Designing a minibinder against a flagellar FlaF family protein

The target was a flagellar FlaF family protein from Haematospirillum.

Target sequence: MSARTLSETCEGEALALFLVSDAISLAEEKGDQALMDAAIEKNLDIWLTVKAHCITGSTIFPQHIRNNLMALADYVSRETALIMQGNGGNRSRSLAAINLQIAEGLLESVRNSEVSNDNALENSEKEMHGTLEDSAVH

Starting binder sequence: MSKALLRLKNKFSLEEMEDALKRMPSRLGKLVDELVDVAMDDDDDDDEEKEEKIEEIIESIAKSARRYARMYKGFKKVKKAMEQ

All structures and effects described here come from computer predictions, and real binding may differ.

The first candidate changed the binder's lysine 63 to arginine and glycine 74 to isoleucine, for a large predicted gain. In the third helix, Gly74 had only grazed the target's Leu15, whereas Ile74 packed against Glu11, Leu15 and Leu107. Arg63 gave up a salt bridge to the target's Glu127 and just reached Glu104. Covering exposed leucines was the likelier benefit, though the edits came together. This became the reference, the design on which further edits were made.

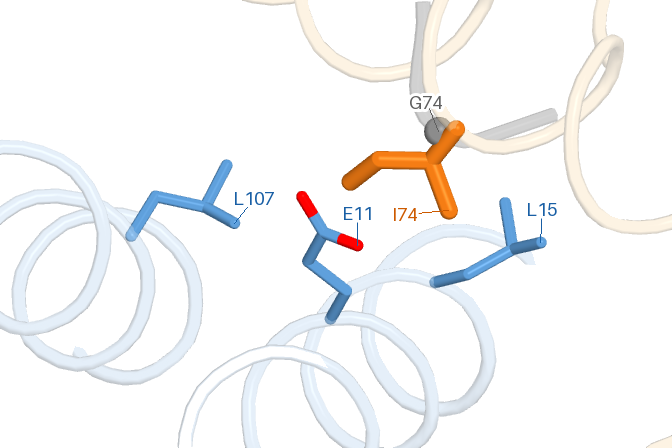
Glycine 74 to isoleucine near Glu11, Leu15 and Leu107, with the old side chain gray, the new one orange and target residues blue. Only one of the repeated predictions is pictured each time, with dashes for its possible hydrogen bonds; the text follows the consensus of the predictions, so the two can differ.

Changing leucine 21 to asparagine, in the second helix, was predicted to weaken binding. Leu21 had rested on the target's Phe18, and the polar asparagine found no lasting contact. The ring probably needed a hydrophobic partner, and the leucine stayed.

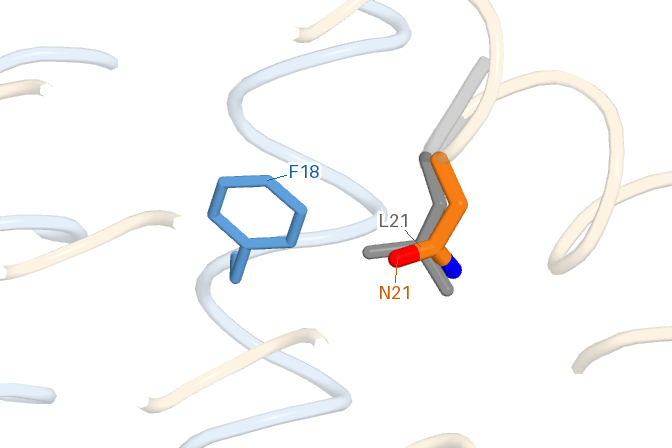
Leucine 21 to asparagine near the target's Phe18.

Arginine 67 to glutamine with phenylalanine 75 to valine scored level with the reference and was not kept. Gln67 held on to the target's Leu100 but lost arginine's packing on Phe18 and salt bridge to Glu104. The binder's Arg66 picked up that bridge and Val75 settled against the target's Leu15, perhaps compensating.

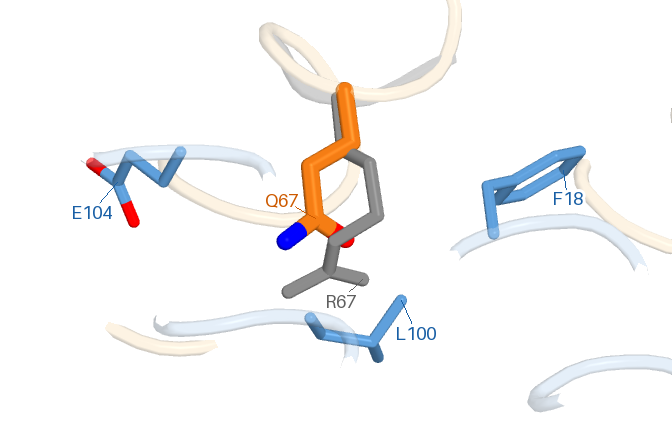
Arginine 67 to glutamine near the target's Phe18, Leu100 and Glu104.

With methionine 17 to tyrosine and lysine 77 to arginine, the candidate was expected to be a much weaker binder. Arg77 preserved the salt bridge to the target's Glu11. Tyr17 reached Leu15 as well as methionine's partner Leu19, but the binder's Ile74 lost Leu15 and Met71 lost Ala14. The bulky ring may have crowded the third helix, and the pair was dropped.

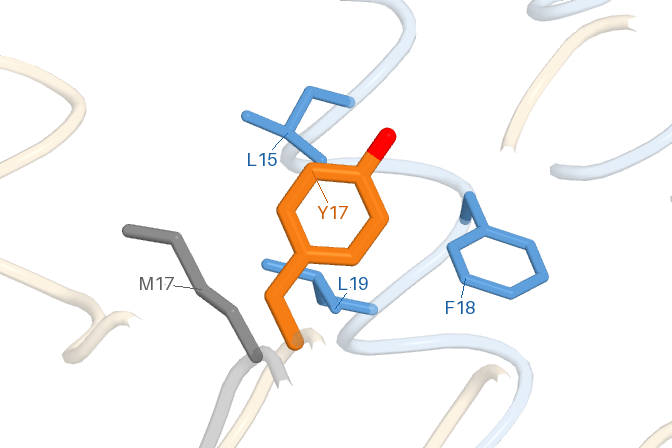
Methionine 17 to tyrosine near the target's Leu15, Phe18 and Leu19.

Arginine 63 to glutamate made little predicted difference and was set aside. Arginine had only brushed the target's Glu104, and glutamate made no stable contact. Tolerating a charge reversal suggested that this position contributed little in that reference.

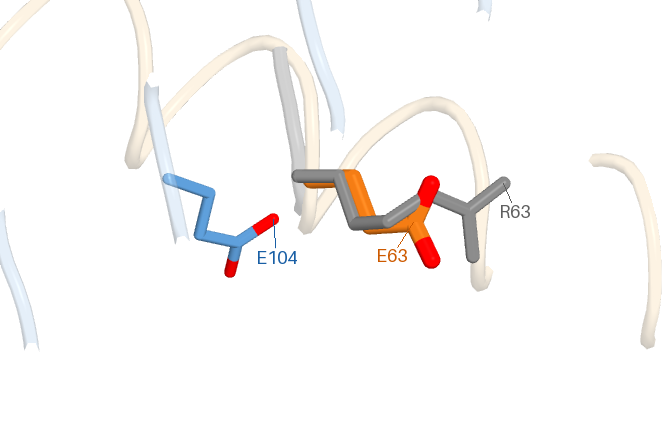
Arginine 63 to glutamate near the target's Glu104.

Arginine 67 to valine was predicted to bind more tightly and became the reference. Valine packed against the target's Glu104, giving up the salt bridge to it and the contacts with Phe18 and Leu100. Elsewhere, the binder's Phe12 gained Val20, Ala20 gained Phe18 and Arg27 gained Ser25, while Ile74 lost Leu107. A compact hydrophobic side chain may have let the helices seat better.

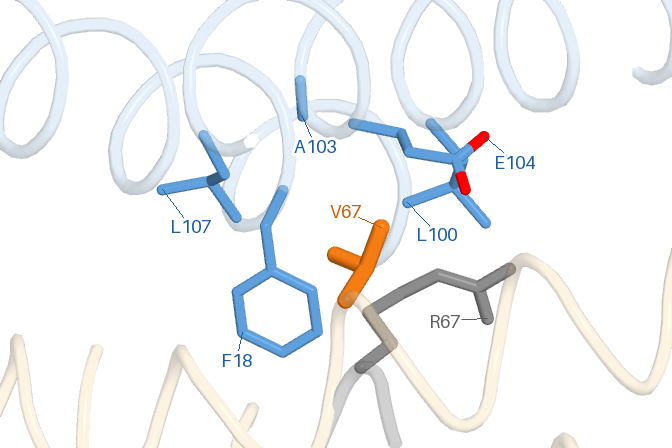
Arginine 67 to valine near the target's Phe18, Leu100, Ala103, Glu104 and Leu107.

Alanine 20 to tyrosine, paired with isoleucine 74 to valine, scored far below the reference and was discarded. Tyr20 added the target's Leu19 to alanine's contacts with Phe18 and Asp22, while the shorter Val74 kept Leu15 but lost Glu11. Either crowding at position 20 or thinner packing at 74 could have been responsible.

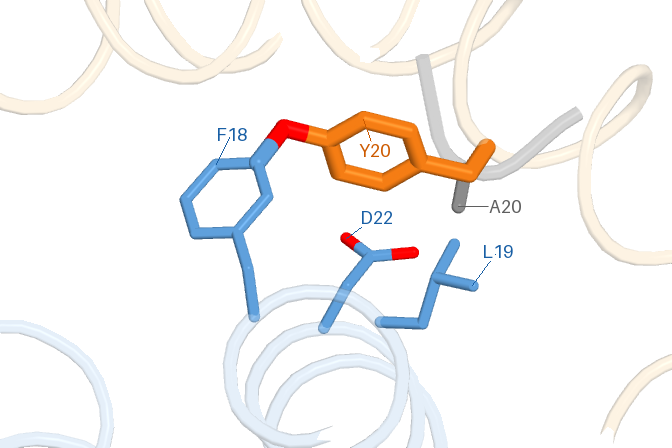
Alanine 20 to tyrosine near the target's Phe18, Leu19 and Asp22.

The candidate carrying arginine 23 to asparagine and methionine 71 to valine was predicted to bind about as well as the reference, which stayed. Asn23 replaced a salt bridge to the target's Asp22 with a hydrogen bond and let go of Leu26. Val71 lost Ala14 but still covered Leu15 and Phe18. Each thus retained what may have been its main job.

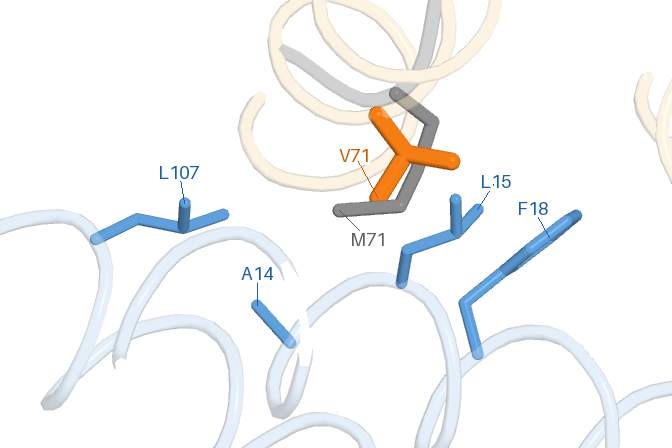
Methionine 71 to valine near the target's Ala14, Leu15, Phe18 and Leu107.

Alanine 4 to serine together with phenylalanine 12 to leucine brought a large predicted loss and was rejected. In the first helix, Ser4 left the target's Thr9 and Gly12 and only grazed Thr49. In the following loop, Leu12 kept Leu19 and gained Leu15, but lost the ring's contacts with Val20 and Lys42. The binder shifted, and its Lys11 lost bonds to the target's Lys42 and Asp45. One or both original residues probably anchored this end.

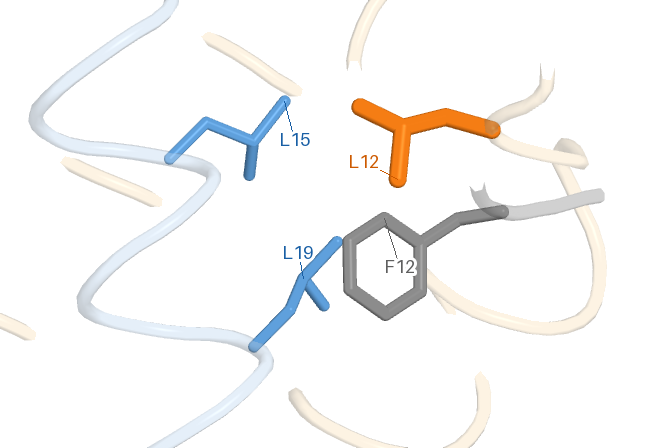
Phenylalanine 12 to leucine near the target's Leu15 and Leu19, with the old binder laid onto the new pose.

Lysine 77 to glutamate left the prediction essentially unchanged and was not adopted. It removed the salt bridge to the target's Glu11, so that pairing seemed dispensable, as exposed salt bridges often are.

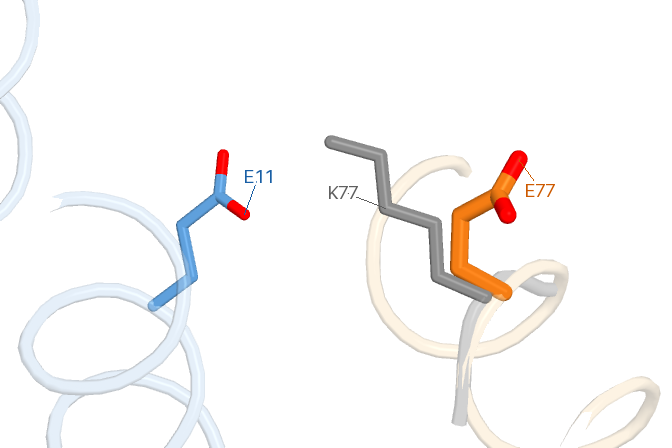
Lysine 77 to glutamate near the target's Glu11.

Lysine 11 to leucine and arginine 27 to lysine together scored on a par with the reference, which stood. Leu11 lost the salt bridge to the target's Asp45 but kept the backbone hydrogen bond to Lys42 and packed on Lys42 and Ile46. Lys27 gave up Glu29 and Ser25 while still pairing with Asp22, perhaps the more important partner.

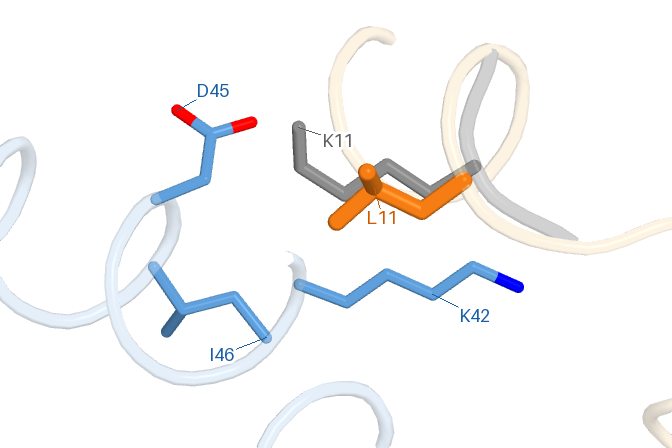
Lysine 11 to leucine near the target's Lys42, Asp45 and Ile46.

Arginine 27 to serine with valine 67 to lysine was predicted to bind far more weakly and was dropped. Ser27 lost both salt bridges, to the target's Asp22 and Glu29, along with the packing on Ser25. Lys67 lay against Leu100 instead of Glu104. Removing a positive charge from the acidic patch could have hurt, as could returning a long side chain to position 67.

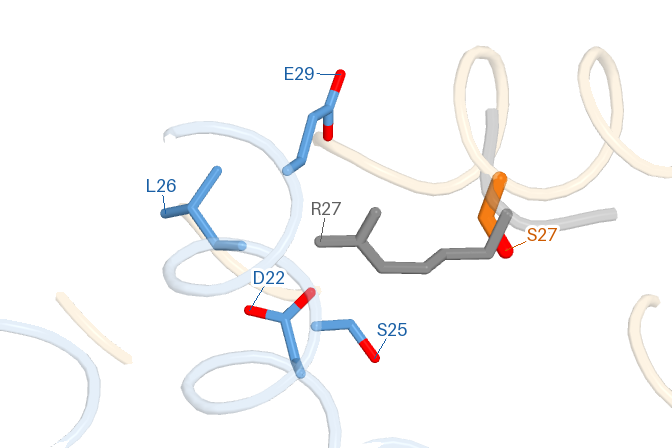
Arginine 27 to serine near the target's Asp22, Ser25, Leu26 and Glu29.

Leucine 21 to alanine plus arginine 27 to histidine scored below the reference and was not kept. Ala21 fell short of the target's Phe18, echoing the asparagine there. Histidine, usually uncharged, offered only a hydrogen bond to Asp22 in place of arginine's salt bridges. Both plausibly contributed.

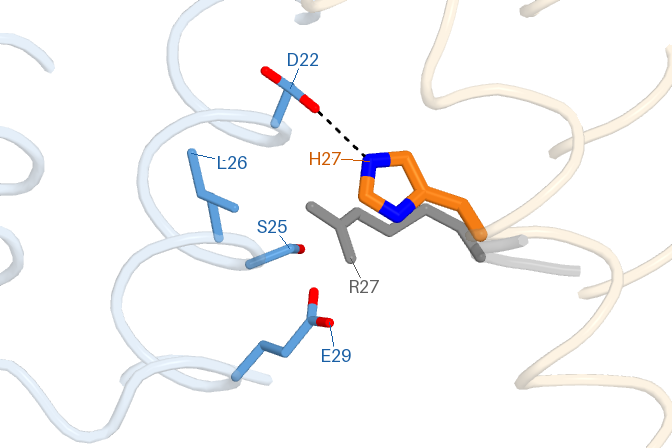
Arginine 27 to histidine near the target's Asp22, Ser25, Leu26 and Glu29.

Changing leucine 5 to tyrosine and serine 64 to leucine gave a predicted gain and a new reference. Tyr5 packed on the target's Glu8, where leucine had made no lasting contact. Leu64, like serine, only skimmed Leu100, though leucine's greater preference for helices may have helped. Packing also rearranged: the binder's Val67 gained Phe18 as Ala20 and Tyr68 lost it, Met24 gained Asp22 and Met71 gained Leu107. Neither edit could be credited alone.

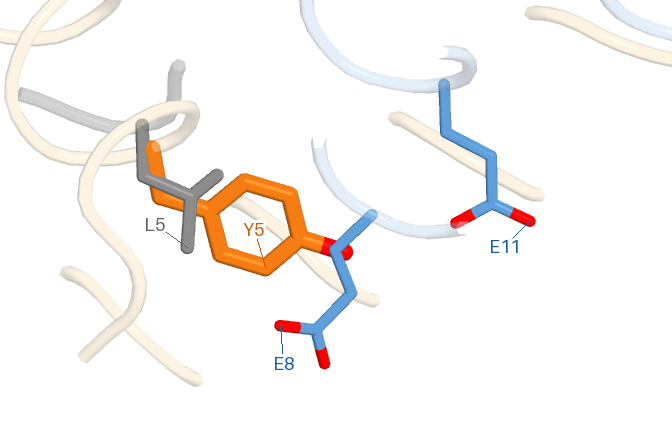
Leucine 5 to tyrosine near the target's Glu8 and Glu11.

Arginine 70 to alanine was about neutral in the prediction and was left out. Arginine had packed on the target's Leu107 and paired with Glu108, but also sat near the positive Arg111. Alanine only grazed Leu107, so the lost attraction and relieved repulsion may have cancelled.

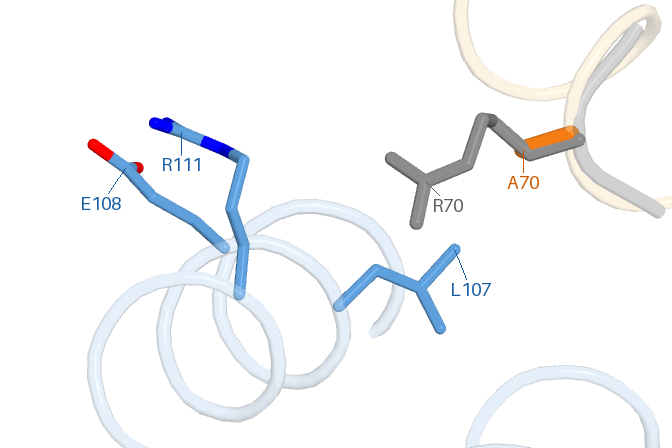
Arginine 70 to alanine near the target's Leu107, Glu108 and Arg111.

Arginine 63 to methionine combined with phenylalanine 75 to arginine was expected to hurt considerably, and the reference stayed. By now Arg63 packed on the target's Leu100 and Gln101 and formed a salt bridge to Glu104; methionine kept only the packing. Arg75 lost phenylalanine's faint contact with Leu15, and the binder's salt bridges to Glu29 and Arg93 also disappeared. Since position 63 had earlier tolerated glutamate, a charge beside the hydrophobic patch at 75 was a plausible but unproven cause.

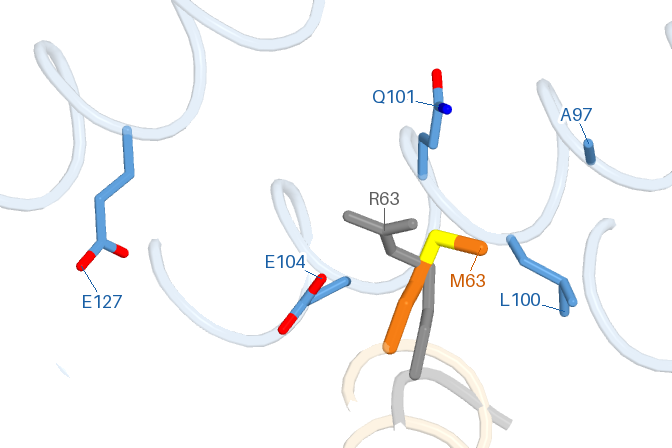
Arginine 63 to methionine near the target's Ala97, Leu100, Gln101, Glu104 and Glu127.

Glutamate 16 to leucine with leucine 21 to arginine scored well below the reference and was discarded. Position 16 merely traded a faint contact with the target's Lys42 for one with Leu19. Arg21 abandoned Phe18, and the binder's Arg27 lost its salt bridges to Asp22 and Glu29. The result again pointed toward leucine at 21.

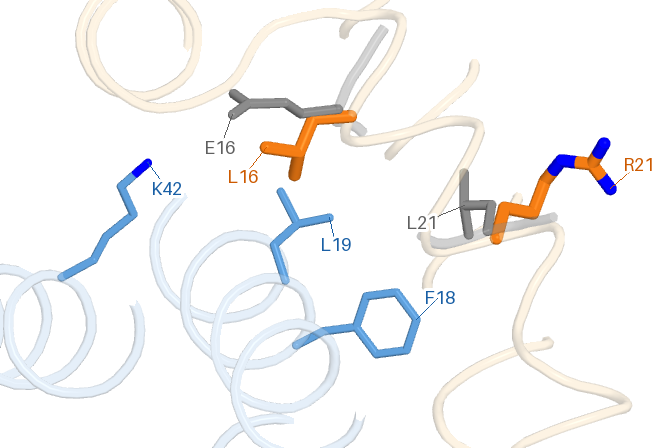
Glutamate 16 to leucine and leucine 21 to arginine near the target's Phe18, Leu19 and Lys42.

Aspartate 42 to glycine had no clear predicted effect and was not retained. Neither residue in this binder loop made lasting contact with the target.

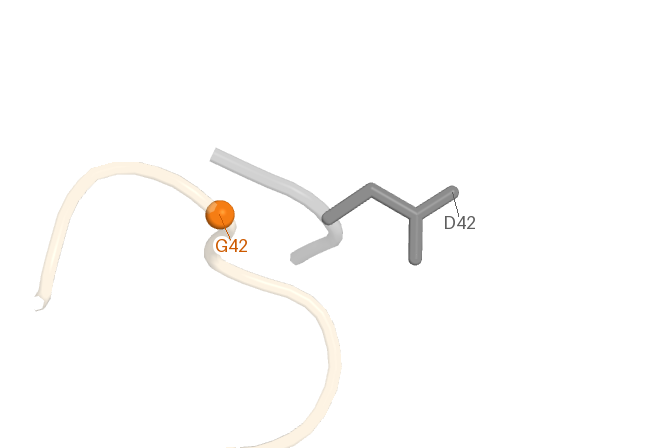
Aspartate 42 to glycine, with no target residue close enough to be drawn.

Tyrosine 68 to threonine scored much like the reference and was passed over. Both side chains only brushed the target's Phe18, so the tyrosine ring apparently added little.

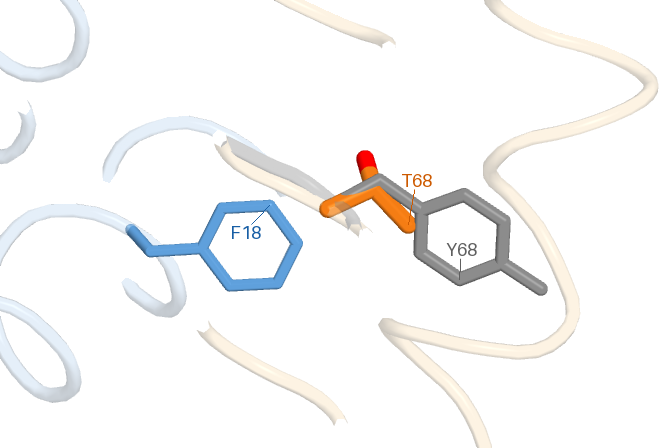
Tyrosine 68 to threonine near the target's Phe18.

The best design overall carried Tyr5, Arg63, Leu64, Val67 and Ile74. It scored far above the start, with a confidently predicted interface.

Final binder sequence: MSKAYLRLKNKFSLEEMEDALKRMPSRLGKLVDELVDVAMDDDDDDDEEKEEKIEEIIESIARLARVYARMYKIFKKVKKAMEQ

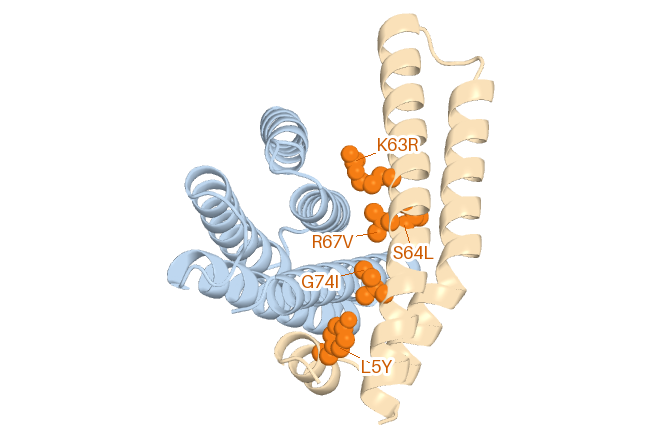
The final complex, with the target pale blue, the binder pale orange and side chains that differ from the start as orange spheres.

The predictions favored hydrophobic cover for the target's Leu15, Phe18, Leu19 and Leu107. On the binder, the clearest preferences were leucine at 21 and a compact valine at 67, each tested alone. Paired edits supported isoleucine at 74, phenylalanine at 12, alanine at 4 and tyrosine at 5, while 71 accepted methionine or valine. The acidic patch at the target's Asp22 and Glu29 appeared to want arginine or lysine at binder position 27, whereas the salt bridges from 70 and 77 were expendable.

The predictions argued against polar, charged or very small residues at 21. More tentatively, since these edits came in pairs, they disfavored tyrosine at 17 or 20, lysine at 67, arginine at 75 and losing the positive charge at 27.